# Side-chain changes in a minibinder against AF_0758

The target is the uncharacterized protein AF_0758 from Archaeoglobus fulgidus.

Target sequence: NTMTEDMKRSVMSQSLEQSFKKIQYIIHSVSFGEVPSQAVEIELQGGTLTLDKSDPEFIVAFVNYTETNPSNLPCGRVPNSVPLCINLSTGRLYTACTHTGYNFSACTLNHTIGKIVYRYKDWFLTLEAGSVFSKYSNQDYSKLLYEPRILYNATLSTPGKRFLVMTIPLLDGELSIGGSGRFRFVLNEGNSNVSLISVSNLGQDFNDAYVILRGTENKDAWCRFFERSGDVFNTTLDDTKTSYRRCSNSENAMASIKLSNVHEIIVIFRQVLFST

Starting binder: SDRYEIRVRTNDPWLARLIALEIQYLAYEMGYEVTMDIEGDEVRIRFRGDPDELEEFLDAIRYIAQRIAKRLAWYLGKPTPEITVTVHTEDS

Here is the predicted structure of the unmutated complex.
């Protein structure tokens, strides 16, 4: 009846993965105001659970390839956006577009969204942007366990009209716990930022739109999520009009995808506050 | 189990899209298979279940739809739109 060491690790990992599924569910419940506050109990089994507020950054950018001054863009048509220069090779944002072939003026929706990370030895579970990932420290890839609330799905729309809905939790507050035994923390609702974008109202002042996640340890899993057919918004890219055909560039810890054939976009950033 | 069509009239086409997303996740979490269509400001959800499951699903939909509508209206500086949820039995 004694489990092997591999079976014990498998049971532990399944238990922690289910705990992260529960945390994801509770973040959603608090984010949409079903309850303003909810306590969570978790057994950490010798690992640590921390909130990292320094990354990743989630960016939605509406780009003009020829305008050299971002402040000339009509960013009022993209509610809550800021005119910035974006380097499409790195995802970095600047106040001015100076002297590069990859720097473009854009109206940007961007937030440092944070993540919670469970670590046990070389194994990591990460919740970021409402998604849960599993990764081992000596590997360059990660596994998406539980998907984000991002919907791009023609099957939910009137024929010929496509929409994109993205609800991204902004993780704030304080969480740093670890050890053996049962631990408790609380999730509280915070503020929200809602942008409703009619793509037809953007006109010819913008060439392309991008979704970018920068500063993630899970870029390959994000890229696969953005590119999967039938499940999410990204089944086809118009690669004749851009230097970026697919999710790009592993060297910058970045995942990005160009949006195409989207008529309406809802982007919601919902603050969720951790406390102990 | 019977076949039902639940109709959520939101009086705001943007709200309908957000509510459809939340209903999709609600159905998944409750273990229900649904198919949905959106026409303008109305979400149409086809659902198979017994009357107790229908009542539970309807209560959850009303609650979530009203909460989302209030939050969106508050953020955008708009009056909260009226949400109407009706049900139609497809087997008769």
């Amino acid at each position: 009846n004694t489990m092997t060491e591999d079976m014990k690790r498998s049971v532990m990992s399944q238990s922690l993965e289910q705990s992260f599924k529960k945390i994801q569910y509770i973040i959603h419940s608090v984010s949409f105001g079903e309850v303003p506050s909810q306590a969570v109990e978790i057994e950490l089994q010798g690992g640590t659970l921390t909130l990292d507020k320094s990354d990743p950054e989630f960016i939605v950018a509406f780009v003009n390839y020829t305008e050299t001054n971002p402040s000339n863009l009509p960013c009022g048509r993209v509610p809550n956006s800021v005119p910035l220069c974006i380097n499409l090779s790195t995802g970095r944002l600047y106040t001015a577009c100076t002297h590069t072939g990859y720097n473009f003026s854009a109206c940007t929706l961007n937030h440092t969204i944070g993540k919670i990370v469970y670590r046990y030895k070389d194994w990591f579970l990460t919740l970021e942007a409402g998604s849960v990932f599993s990764k081992y420290s000596n590997q360059d890839y990660s596994k998406l366990l539980y998907e984000p609330r991002i919907l791009y799905n023609a099957t939910l729309s009137t024929p010929g009209k496509r929409f994109l809905v993205m609800t991204i939790p902004l993780l704030d507050g304080e969480l740093s716990i670890g050890g053996s035994g049962r631990f408790r923390f609380v999730l509280n609702e915070g503020n929200s930022n809602v942008s409703l974008i009619s793509v037809s109202n953007l006109g010819q002042d913008f060439n392309d739109a991008y979704v970018i996640l920068r500063g993630t340890e899970n870029k390959d899993a994000w890229c696969r999520f953005f590119e999967r057919s039938g499940d999410v918004f990204n089944t086809t890219l118009d690669d004749t009009k851009t230097s970026y055909r697919r999710c790009s560039n592993s060297e910058n810890a970045m995942a990005s995808i160009k949006l195409s054939n989207v008529h309406e976009i809802i982007v919601i950033f919902r603050q969720v506050l951790f406390s102990t | 189990s019977d076949r039902y069509e639940i109709r959520v009239r939101t009086n705001d086409p943007w709200l309908a899209r957000l509510i459809a997303l939340e209903i999709q996740y609600l159905a998944y979490e409750m273990g229900y298979e649904v198919t949905m269509d959106i026409e303008g400001d109305e979400v149409r959800i086809r659902f198979r279940g017994d009357p107790d499951e229908l009542e539970e699903f309807l209560d959850a939909i009303r609650y979530i739809a009203q909460r989302i509508a209030k939050r969106l209206a508050w953020y955008l500086g708009k009056p909260t739109p009226e949400i109407t949820v009706t049900v139609h039995t497809e087997d008769s």

All structures and binding effects described here were computed, and none was measured.

## 1. Met36→Phe

Met36→Phe, in the binder's second strand, left predicted binding about the same. Methionine had only grazed target Thr155, whereas phenylalanine lay against target Leu151 and Ala154. The pose shifted, however, and binder Arg17 lost contact with target Phe163, so gains and losses may have cancelled. The starting design remained the running best.

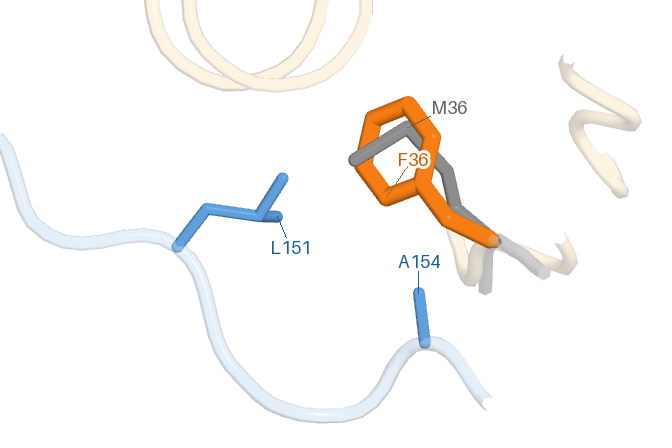
Met36→Phe with target Leu151 and Ala154, the old binder overlaid on the new pose (old side chain gray, new one orange, target residues blue). Each close-up shows one of several predicted models, with close polar atoms joined by dashes; the discussion ignores those that don't recur across predictions.

## 2. Met36→Ile

The Met36→Ile variant was predicted to bind more tightly and became the running best. In place of methionine's faint contact with target Thr155, residue 36 made a backbone hydrogen bond to target Asn153. Binder Tyr25 and Tyr28 gained hydrogen bonds to the backbone of target Glu147, although binder Arg71 lost its salt bridge to target Glu189. Beta-branched residues favor extended backbones, so isoleucine may have helped by steadying the strand.

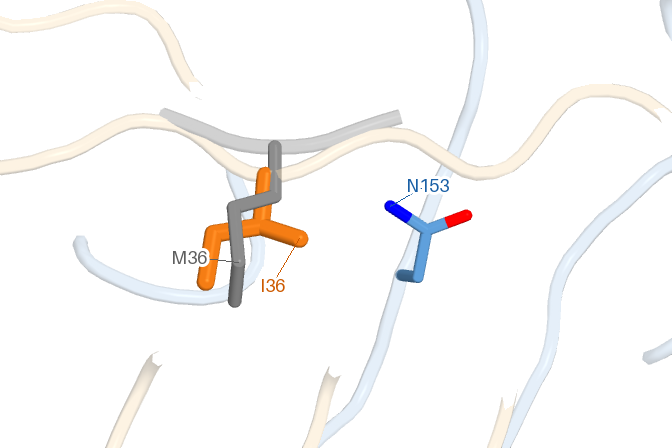
Met36→Ile with target Asn153, the old binder overlaid on the new pose.

## 3. Ile68→Leu

Ile68→Leu, in the binder's second helix, came out level in the prediction and was not kept. Neither isomer held a steady contact with the target, which may explain why rearranging the branch mattered little.

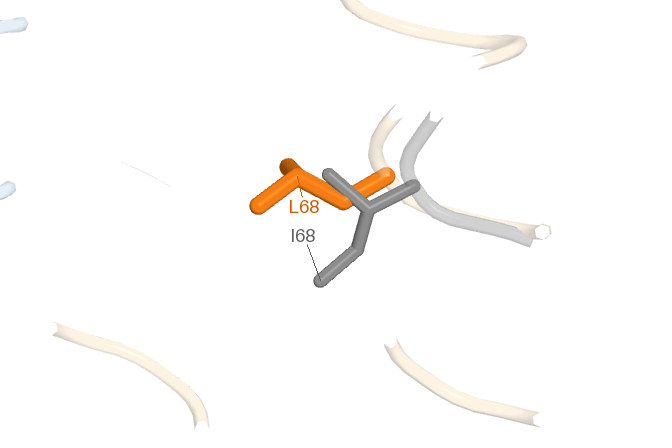
Ile68→Leu, with no target residue near enough to draw.

## 4. Ile68→Asp

With Ile68→Asp, expected binding was also about unchanged, and the running best stood. The pose shifted, and aspartate just brushed target Phe32. That a charge could replace a hydrophobic group without evident cost suggested that isoleucine had contributed little to the interface.

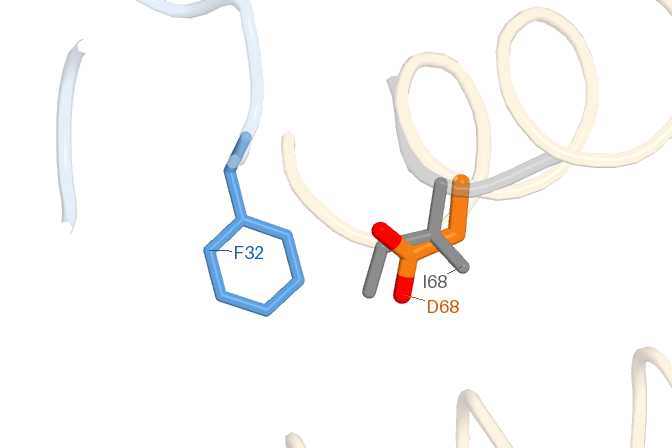
Ile68→Asp with target Phe32, the old binder overlaid on the new pose.

## 5. Trp14→Thr

Trp14→Thr, in the binder's first helix, was expected to give a much weaker binder and was discarded. Tryptophan had rested on target Ile266; with threonine, the complex could not be modelled reliably. A small polar side chain probably could not cover the hydrophobic surface that the indole ring had reached.

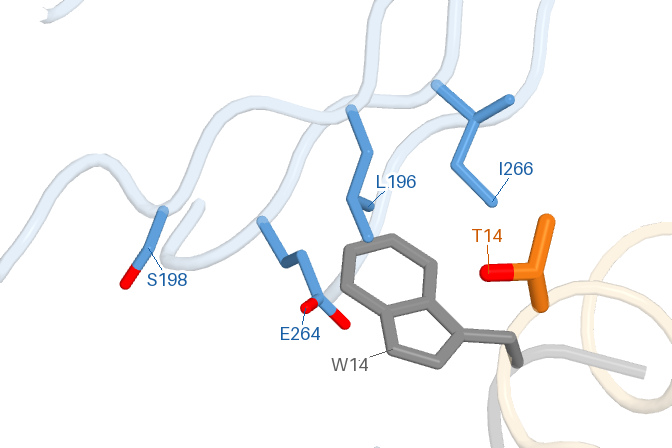
Trp14→Thr with target Leu196, Ser198, Glu264 and Ile266.

## 6. Arg17→Ile

Arg17→Ile, one helical turn along, was predicted to destabilize the complex greatly and was dropped. Arginine had formed a salt bridge with target Glu264 while lying across target Phe163, Val165 and Ile266. The variant had no dependable binding arrangement, plausibly because isoleucine, though hydrophobic, offered neither the reach nor the charge.

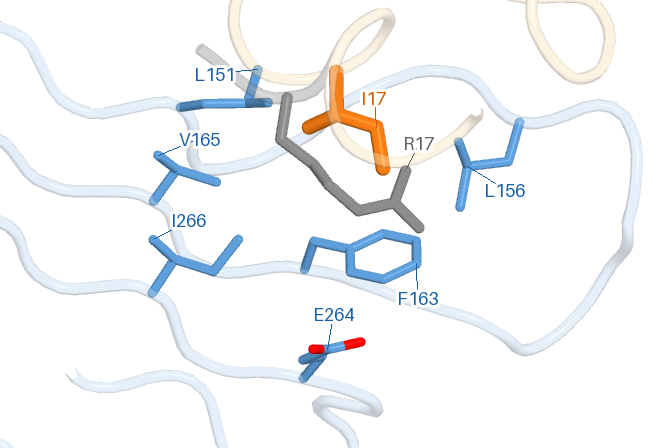
Arg17→Ile with target residues including Phe163, Val165, Glu264 and Ile266.

## 7. Ile36→His

Ile36→His came out far behind in the prediction, so isoleucine stayed. The running best had a backbone hydrogen bond from this position to target Asn153, but the variant could not be placed with any certainty. Since phenylalanine had been tolerated here, histidine's polarity was a likelier cause than its ring size.

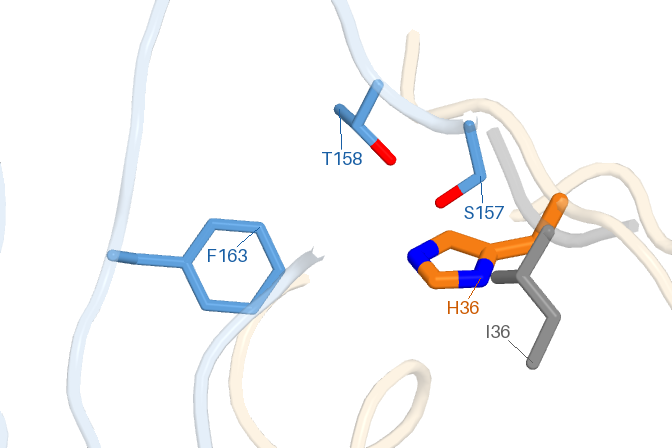
Ile36→His with target Ser157, Thr158 and Phe163, the old binder overlaid on the new pose.

## 8. Ile68→Phe

Ile68→Phe was predicted to stabilize the complex greatly and joined Ile36 in the running best. Where isoleucine had made no lasting contact, phenylalanine settled against target His28, Phe32 and Gly33. Its large, flat ring probably reached an aromatic patch that isoleucine, leucine and aspartate could not engage well. Elsewhere, binder Ile36 exchanged its hydrogen bond to target Asn153 for contact with target Ala154.

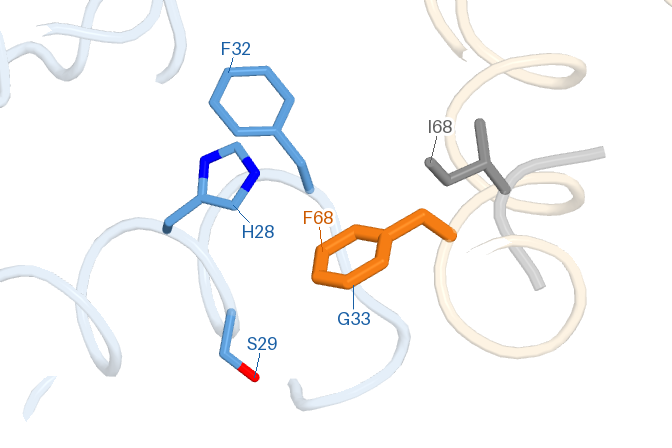
Ile68→Phe with target His28, Ser29, Phe32 and Gly33.

## 9. Ile38→Leu

The variant with Ile38→Leu, in the binder's second strand, was predicted to bind more weakly and was set aside. Isoleucine had touched target Phe163 and paired its backbone with that of target Thr155. Leucine kept both interactions, adding contact with target Ala154 and a backbone hydrogen bond with target Ser157, so the local contacts did not explain the result. The cost may have lain elsewhere, as binder Leu21 and Glu22 lost packing against target Thr167 and His28, respectively.

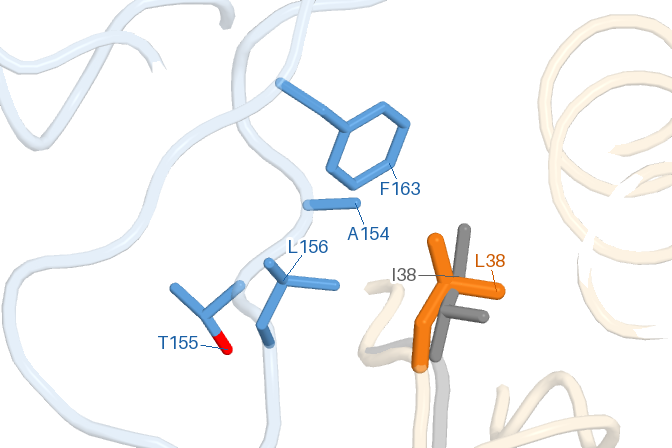
Ile38→Leu with target Ala154, Thr155, Leu156 and Phe163.

## 10. Ala20→Trp

Ala20→Trp, in the binder's first helix, fell far behind in the prediction and was not retained. Alanine had made only glancing contact with target Leu151, and with tryptophan no trustworthy model of the complex emerged. There was probably too little room for the indole: a light contact need not mean an empty pocket.

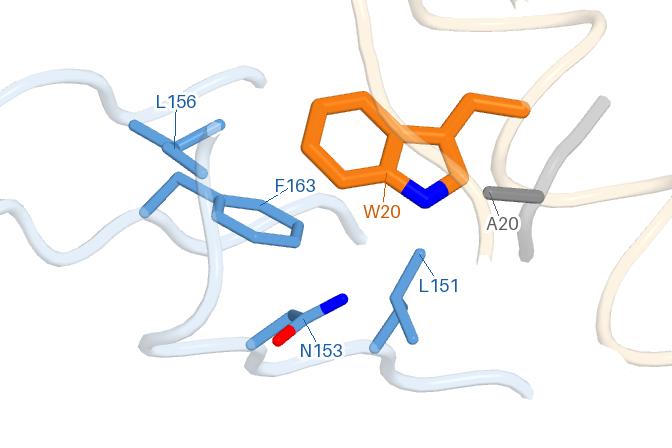
Ala20→Trp with target Leu151, Asn153, Leu156 and Phe163.

## 11. Asp37→Val

Asp37→Val, in the binder's second strand, was expected to make a stronger binder and was carried forward with Ile36 and Phe68. Aspartate had hydrogen-bonded to target Thr155 and the backbone of target Leu156 and Ser157; valine simply leaned against Ser157. Binder Gln24 also gained hydrogen bonds to the backbone of target Tyr152 and Asn153. Valine's preference for strands, together with no longer having to strip water from a charge, may have outweighed the lost bonds.

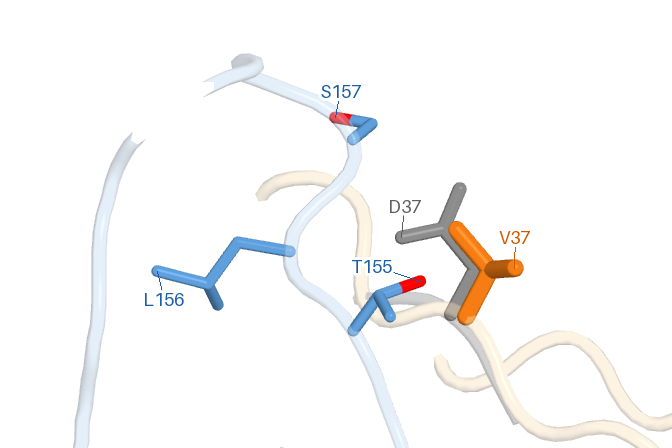
Asp37→Val with target Thr155, Leu156 and Ser157.

## 12. Tyr28→Asn

Tyr28→Asn, in the binder's first helix, made little difference to predicted binding and was not adopted. Tyrosine had lain against target Glu147 and hydrogen-bonded to the backbone of target Leu145 and Glu147, while the shorter asparagine scarcely reached Glu147. Those bonds may have been worth little more than the bonds to water that could replace them.

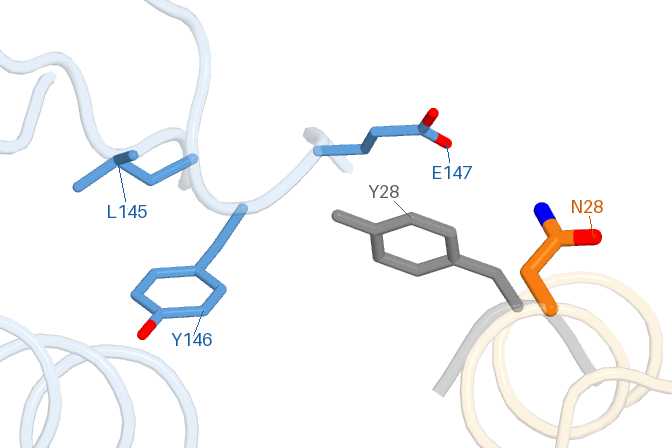
Tyr28→Asn with target Leu145, Tyr146 and Glu147.

## 13. Leu72→Tyr

The variant with Leu72→Tyr, in the binder's second helix, was predicted to bind about as tightly as the running best, which kept leucine. Tyrosine preserved leucine's contact with target Phe32 and extended to target Thr167 and Ile268. Neighboring losses may have offset this, since binder Phe68 parted from target Ser29, and binder Tyr75 from target Phe32.

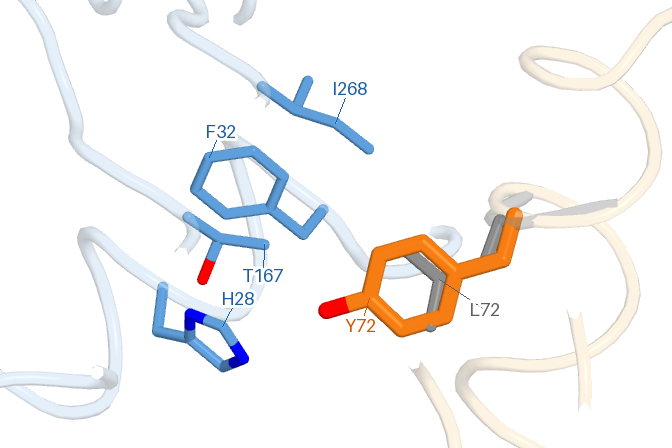
Leu72→Tyr with target His28, Phe32, Thr167 and Ile268.

## 14. Glu39→Pro

Glu39→Pro, in the binder's second strand, came out roughly even in the prediction and was not taken up. Glutamate had sat against target Ser157, which proline only skimmed. Proline lacks a backbone NH and often disrupts strands, so its tolerance suggested that neither that group nor glutamate's charge was essential here.

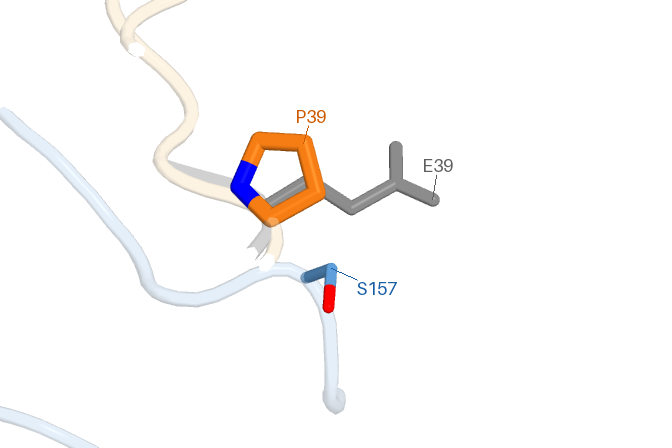
Glu39→Pro with target Ser157.

## The overall best design

The best design carried Met36→Ile/Asp37→Val/Ile68→Phe. Its interface was modelled with confidence, and it was predicted to bind far more tightly than the starting binder.

Final binder: SDRYEIRVRTNDPWLARLIALEIQYLAYEMGYEVTIVIEGDEVRIRFRGDPDELEEFLDAIRYIAQRFAKRLAWYLGKPTPEITVTVHTEDS

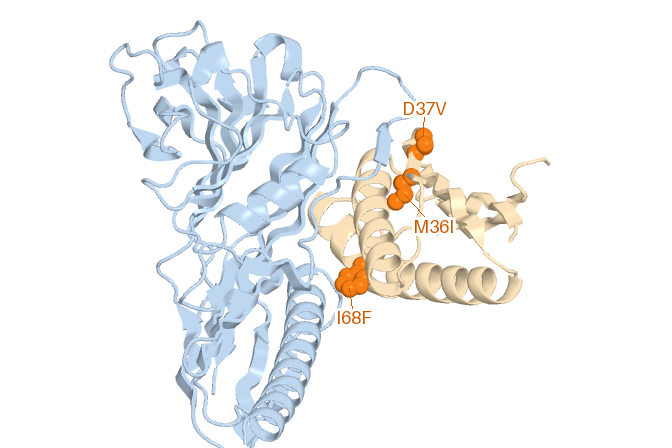
The whole final complex, with the target pale blue, the binder pale orange and the side chains that differ from the start as orange spheres.

## What the predictions favored

On the binder's second helix, the predictions favored an aromatic ring at position 68, facing target His28 and Phe32. Phenylalanine there gave the only large predicted gain.

On the first helix, they favored a broad hydrophobic residue at position 14 and a long, positively charged one at 17. Binder Trp14 and Arg17 both covered target Ile266, and the arginine paired with target Glu264. Position 20 fared better small. Each of these preferences rested on a single replacement.

Along the second strand, they favored the beta-branched hydrophobic residues Ile36, Val37 and Ile38, in a stretch whose backbone paired with target Thr155 and Ser157. Binder positions 28, 39 and 72 tolerated the changes tried without benefiting.

The predictions argued against shortening binder Trp14 or Arg17, crowding position 20, and placing histidine at 36 or leucine at 38. They also cautioned against judging a side chain by its added contacts alone, since Phe36, Leu38 and Tyr72 each touched more of the target without improving predicted binding.